User: What is the target, and where does the binder sit on it?

Model: It is an Escherichia coli response regulator, or possibly one domain of it. The site is mainly a surface loop and the end of the helix preceding it.

User: Here is the target: MIKILIVDDNKSRIEKLKSSLTELITKNMIRIDEKYTSDAAKIALKLNQYDYLILDVFLPKKDNYSPDERNGLGLLKQINSDSKFYSPKKIVGITAYLNDISRYEYEFREYASIIFEARRNDTGWLESIKKIIEKDVESQVSYNLNENDSVLITVHG

And the starting design, a 67-residue minibinder: NNGESLMSDEEFRAMVADRQEVYRDLPENFYKFFLKVMRDPTYSEAQKEYLRQQYRIYMRAVAARAQ

Structure prediction before any mutation:
């Protein structure tokens, strides 16, 4: 079972992503945990190892705080430096506009495998993320069927 | 504070064992965990030496599974 953590304060965006993955969820091929702030994400990442971290760059620190690009980057820096954090297998960034992270985009790309621009009127990022996850699910099924095959397949952005 | 660890030796050994299992097939992630501990002054030298020994055991197990 593929374990996914979504960290995004935009609940509509979360629901769109979950809806695109409905078949995998109902077949128990993936599990999705949701967090809406960088502080809540830190708690989850100290308790669980995830296969995917899907992270909005522009996050509030706590409930009712204003979103800030420094909170997403700060989370990634802590994952990379603090031994008490589990490291996700893959980190996928999302943002409503690339300009929202323009000052920190270089640093963000140092930690994230890929960054998607998730514009409100565009579903291309949903399909791209779905294909990455489906490929990983298919590799797990193929691995389980082949007793002599232990190929690890890593998806890059 | 570099001379004393904030984590008990029992807690530290449990964390190392957990990471060996969680990262069983993710040697890059276990290596990142190893580096985080070595760079953290709040762990004792005895704890860091324990992890060095466990890292060698971990890598032998990874190599054995690759054959």
């Amino acid at each position: 079972m593929i374990k996914i953590l979504i960290v995004d304060d935009n609940k509509s965006r979360i629901e769109k992503l979950k809806s695109s993955l409905t078949e995998l969820i109902t077949k128990n091929m993936i599990r999705i945990d949701e967090k809406y702030t960088s502080d809540a994400a830190k708690i989850a990442l100290k308790l669980n190892q995830y296969d995917y971290l899907i992270l909005d760059v522009f996050l509030p620190k706590k409930d009712n705080y204003s979103p800030d690009e420094r909170n997403g980057l700060g989370l990634l820096k802590q994952i990379n430096s603090d031994s008490k954090f589990y490291s996700p297998k893959k980190i996928v960034g999302i943002t409503a506009y690339l300009n929202d992270i323009s000052r920190y985009e270089y640093e963000f790309r140092e930690y994230a495998s890929i960054i998607f621009e998730a514009r409100r009127n565009d579903t291309g990022w949903l399909e791209s993320i779905k294909k990455i996850i489906e490929k990983d699910v298919e590799s797990q099924v193929s691995y389980n069927l082949n007793e002599n095959d232990s190929v690890l397949i890593t998806v890059h952005g | 504070n570099n001379g004393e660890s904030l984590m008990s030796d029992e807690e530290f050994r449990a964390m190392v064992a957990d990471r060996q299992e969680v990262y069983r097939d993710l040697p890059e992630n276990f290596y990142k965990f190893f580096l985080k501990v070595m760079r953290d002054p709040t762990y004792s030298e005895a704890q860091k030496e324990y992890l060095r020994q466990q890292y060698r055991i971990y890598m032998r197990a990874v190599a054995a599974r690759a054959q």

How should I read the outcomes?

Model: All structures and binding effects here are computed, and none is measured. Each mutant is built from the best design so far and compared with it.

User: What about leucine in place of the binder's Asn29, with alanine in place of Val62?

Model: Asn29, in the second helix, hydrogen bonds to the backbone of target Ser87, while Val62, in the third, has no lasting contact. Predicted binding is improved, and both mutations are kept. Leu29 rests against target Ser87 and Lys89, and Ala62 stays clear. The added packing may outweigh the lost bond, though neither mutation is tried alone.

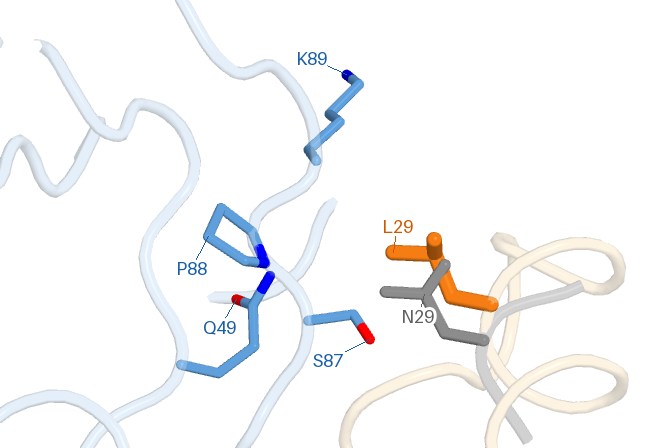
Leucine in place of Asn29 near target Ser87, Pro88 and Lys89, with the old side chain gray, the new one orange and target residues blue. Each close-up shows one of several predicted models, with close polar atoms joined by dashes; the description keeps to bonds found in a majority of the models.

User: And phenylalanine in place of Tyr23, with asparagine in place of Val37?

Model: Tyr23, in the first helix, hydrogen bonds to the backbone of target Ser87; Val37, in the second, only grazes target Ser83. This mutant is a far poorer predicted binder. It has no reliable placement on the target. Losing the tyrosine hydroxyl could be responsible, as could asparagine's weak helix-forming tendency.

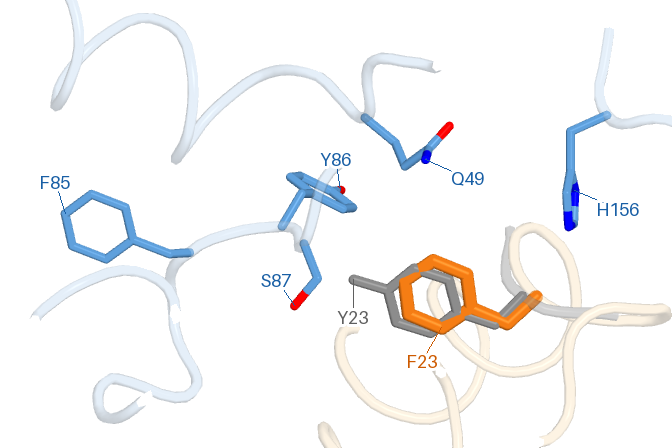
Phenylalanine in place of Tyr23, overlaid on the earlier pose, near target Gln49, Tyr86 and Ser87.

User: What does methionine in place of Leu26 do?

Model: Leu26, in the loop between those helices, lies against target Lys89. Predicted affinity is higher, so Met26 is carried forward. It touches the same lysine, and the contacts alone don't explain the gain.

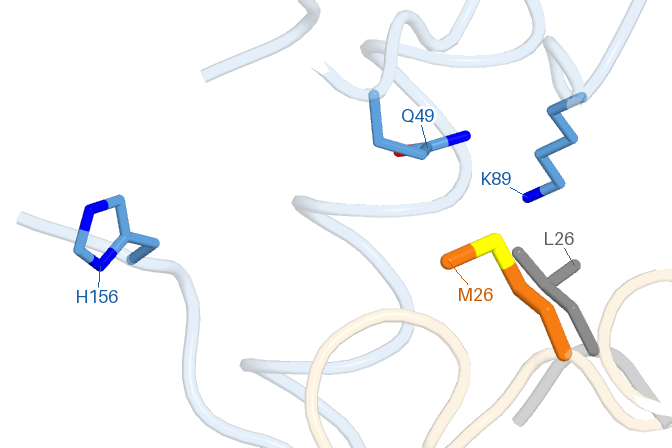
Methionine in place of Leu26, near target Gln49, Lys89 and His156.

User: How about arginine in place of Val22, with tyrosine in place of Phe33?

Model: Val22, in the first helix, nestles against target Gln49 and Tyr86, and Phe33, in the second, against target Ser83. The pair is predicted to destabilize the complex greatly. Arg22 touches and hydrogen bonds to Tyr86 but loses Gln49, while Tyr33 still meets Ser83. A long, charged side chain may fit poorly where valine sat, though Tyr33 could contribute.

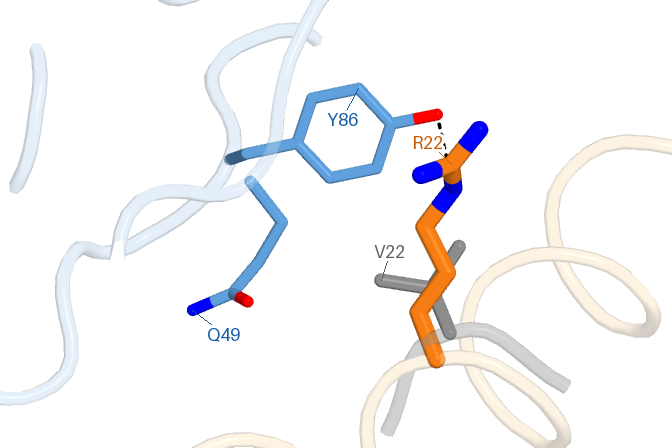
Arginine in place of Val22, near target Gln49 and Tyr86.

User: Histidine in place of Arg19, with lysine in place of Tyr43?

Model: Arg19, in the first helix, hydrogen bonds to the target backbone at Ser83 and Lys84, and both bonds to and leans on target Tyr86. Tyr43, in a loop, hydrogen bonds to Ser83. Predicted binding is sharply reduced. No dependable pose emerges. Histidine probably cannot span arginine's partners, but Tyr43 is lost too.

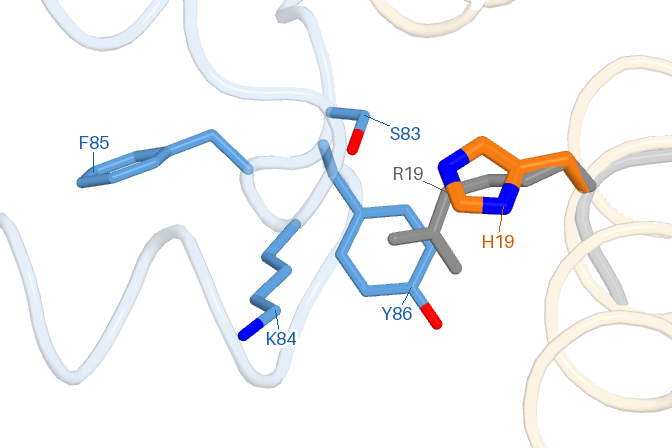
Histidine in place of Arg19, overlaid on the earlier pose, near target Ser83, Lys84 and Tyr86.

User: What happens with serine in place of both Lys32 and Lys36?

Model: Both sit in the second helix. Lys32 just brushes target Ser87. Lys36 lies along target Asn80 through Ser83, hydrogen bonding to Ser87 and to the backbone of Ile79, Asp82 and Phe85. Predicted affinity is much lower. The binder's position becomes uncertain, plausibly because serine is too short to replace the Lys36 network.

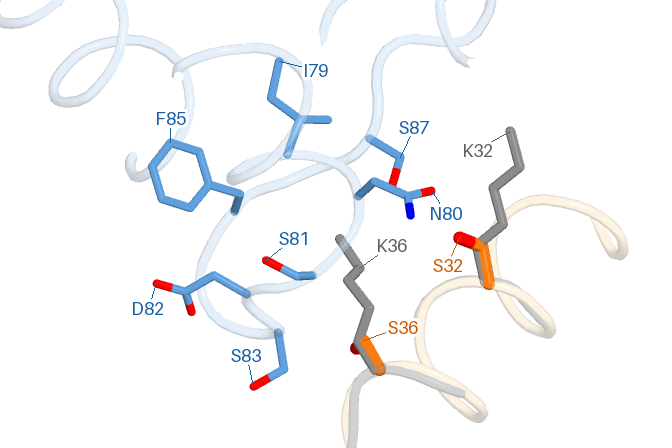
Serines in place of Lys32 and Lys36, overlaid on the earlier pose, near target Ile79 through Ser83, Phe85 and Ser87.

User: And serine in place of Asp18, with phenylalanine in place of Met26?

Model: Asp18, in the first helix, touches and hydrogen bonds to target Tyr86; Met26 rests on target Lys89. The result is a much poorer predicted binder. Ser18 keeps the bond without the packing, Phe26 still meets Lys89, and the binder's Lys36 loses its backbone bond to target Phe85. Thinner cover over Tyr86 or the bulky new ring could be the cause.

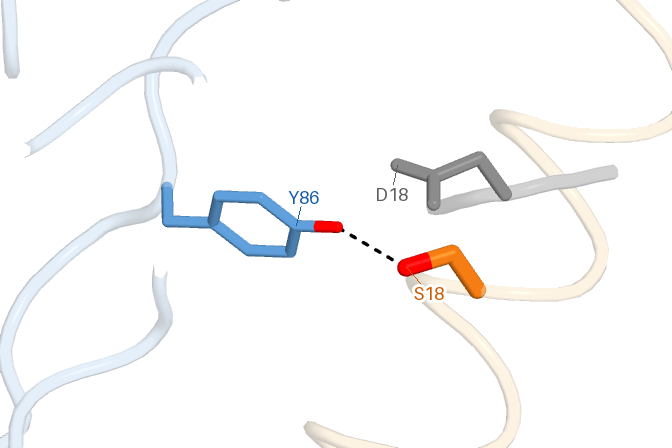
Serine in place of Asp18, beside target Tyr86.

User: Methionine in place of Arg19, with alanine in place of Lys32?

Model: Arg19 links target Ser83, Lys84 and Tyr86, whereas Lys32 hardly reaches target Ser87. These mutations are predicted to destabilize the complex severely. There is no trustworthy pose. Methionine is long but cannot donate arginine's hydrogen bonds, which seems the likelier cause.

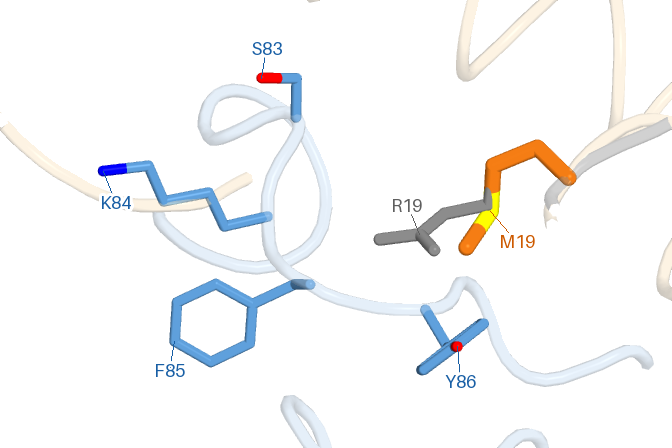
Methionine in place of Arg19, overlaid on the earlier pose, near target Ser83, Lys84 and Tyr86.

User: What about serine in place of Met15, with glutamine in place of Lys36?

Model: Met15, in the first helix, skims target Ser83, and Lys36 bonds to the target loop and helix end. Predicted binding is greatly reduced. Ser15 has no stable contact. Gln36 bonds to the backbone of target Ile79 and Asn80 but loses the bonds to Asp82, Phe85 and Ser87, and the binder's Arg19 lets go of target Lys84. A neutral amide may suit these backbone oxygens less than a charged amine, although Ser15 may also matter.

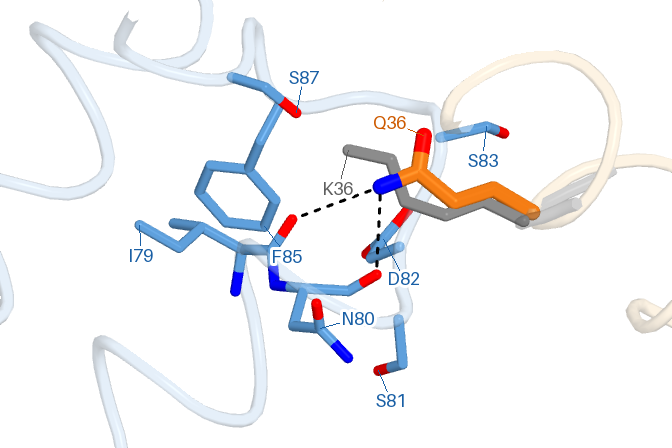
Glutamine in place of Lys36, near target Ile79, Asn80, Asp82, Phe85 and Ser87.

User: Asparagine in place of Met26?

Model: Met26 lies against target Lys89. Predicted binding is essentially unchanged, and methionine stays. Asn26 keeps that contact, suggesting that the position need not be hydrophobic.

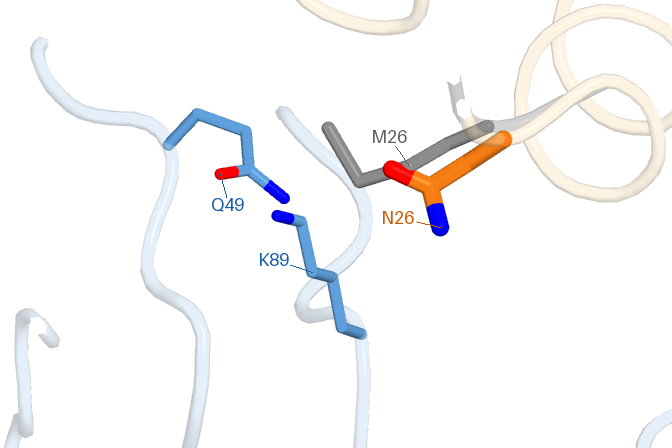
Asparagine in place of Met26, near target Gln49 and Lys89.

User: And leucine in place of Lys36?

Model: Lys36 combines packing with hydrogen bonds to target Ile79, Asp82, Phe85 and Ser87. Predicted affinity is lower. Leu36 touches target Asn80, Ser81 and Ser83 but forms no hydrogen bonds. The binder's Lys32 now touches and bonds to Asn80, which may cushion the loss.

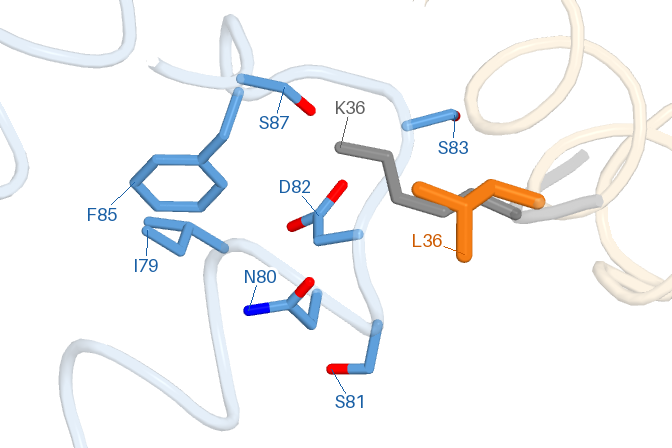
Leucine in place of Lys36, near target Asn80, Ser81 and Ser83.

User: How does arginine in place of Lys36 fare?

Model: The lysine's amine reaches the target backbone at Ile79, Asp82 and Phe85, and also Ser87. Arginine makes a far poorer predicted binder. It bonds to target Ile79, Asn80 and Ser87 but misses Asp82 and Phe85. Positive charge is apparently not enough: the broad, flat guanidinium group may not fit where a compact amine does.

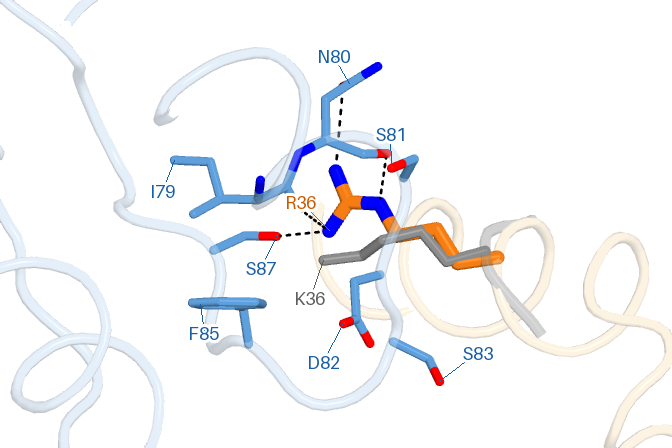
Arginine in place of Lys36, near target Ile79, Asn80, Asp82, Phe85 and Ser87.

User: Tyrosine in place of Val37?

Model: Val37 makes only glancing contact with target Ser83. The mutation is predicted to destabilize the complex strongly. No convincing pose remains. Since the earlier mutant with Asn37 also lost its pose, this spot may need a small nonpolar side chain.

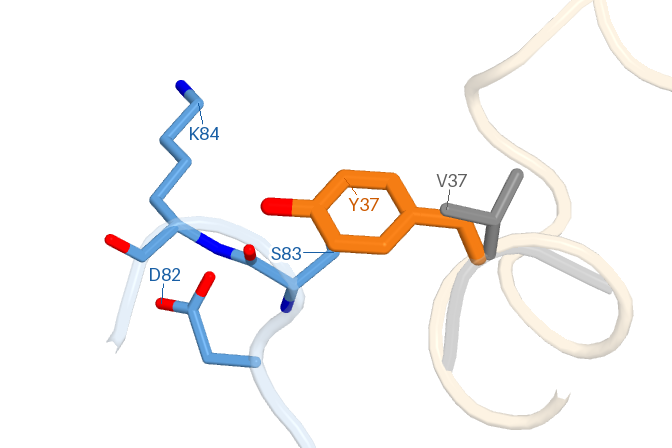
Tyrosine in place of Val37, overlaid on the earlier pose, near target Asp82, Ser83 and Lys84.

User: What about leucine in place of Met26, with glutamate in place of Ala63?

Model: Met26 touches target Lys89, while Ala63, in the third helix, has no steady partner on the target. Predicted binding is reduced. Leu26 still meets Lys89 and Glu63 stays clear, so the contacts offer no explanation. The result agrees with the earlier preference for methionine over leucine, though Glu63 may contribute.

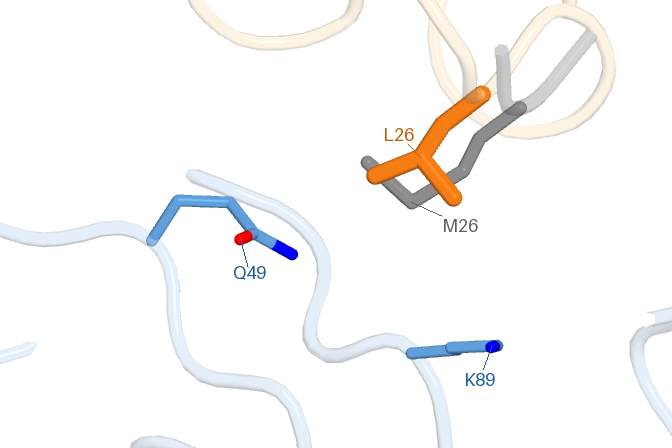
Leucine in place of Met26, near target Gln49 and Lys89.

User: Phenylalanine in place of Met15, with glutamine in place of Phe33?

Model: Met15 grazes target Ser83, and Phe33 presses against it. The pair is predicted to stabilize the complex, and this mutant becomes the best design so far. Phe15 still only grazes Ser83, but Gln33 hydrogen bonds to its backbone and the binder's Tyr43 now rests on it too. The binder's Lys36 gives up its bond to target Ser87. Satisfying the loop's backbone may explain the gain, but the two mutations cannot be separated.

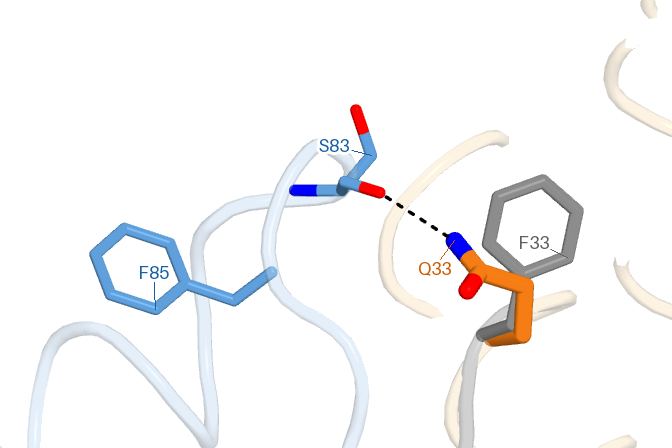
Glutamine in place of Phe33, near target Ser83 and Phe85.

User: And arginine in place of Glu4, with isoleucine in place of Gln33?

Model: Glu4, in a loop at the binder's N-terminus, lightly touches target Lys84; Gln33 bonds to the backbone of target Ser83. Predicted affinity is far lower. The binder has no well-defined placement. Isoleucine offers neither glutamine's hydrogen bond nor the earlier phenylalanine's flat ring, and Arg4 might repel Lys84.

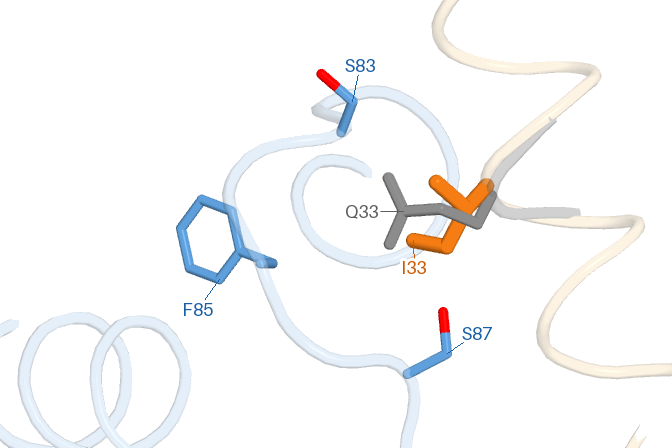
Isoleucine in place of Gln33, near target Ser83, Phe85 and Ser87.

User: Methionine in place of Arg19, with arginine in place of Glu28?

Model: Arg19 now bonds to the backbone of target Lys84 and to Tyr86, against which it also lies. Glu28, in the second helix, is near the similarly charged target Glu147. Predicted binding is heavily reduced. Neither new residue holds a contact, and the binder's Leu29 leaves target Ser87, though Lys36 regains its bond there. Removing the charge repulsion evidently does not make up for the losses, which probably stem from replacing Arg19.

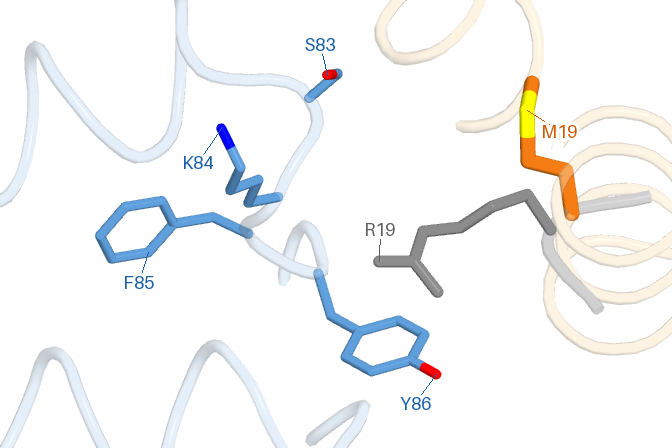
Methionine in place of Arg19, near target Ser83, Lys84, Phe85 and Tyr86.

User: Which design comes out best?

Model: The one carrying Phe15, Met26, Leu29, Gln33 and Ala62. It is a far better predicted binder than the starting design, with a confidently modelled interface.

Its sequence is: NNGESLMSDEEFRAFVADRQEVYRDMPELFYKQFLKVMRDPTYSEAQKEYLRQQYRIYMRAAAARAQ

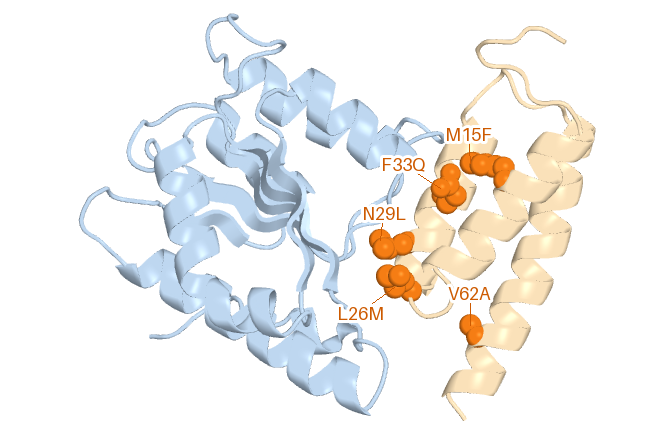
The whole final complex, with the target pale blue, the binder pale orange and side chains that differ from the start as orange spheres.

User: So what does this target want from a binder?

Model: The predictions favor side chains that hydrogen bond to the backbone of its loop. The clearest case is the binder's Lys36, reaching target Ile79, Asp82 and Phe85, where neither arginine nor leucine substitutes well. Evidence from paired mutations supports Arg19 at target Lys84 and Tyr86, Tyr23 at Ser87, and Gln33 and Tyr43 at Ser83.

Around these, they favor close packing: the binder's Asp18 and Val22 on target Tyr86, Leu29 on target Ser87, and methionine or asparagine at position 26 against target Lys89. They argue against a bulky ring at binder position 37, and against giving up Arg19 or Lys36, even for side chains of similar length or charge.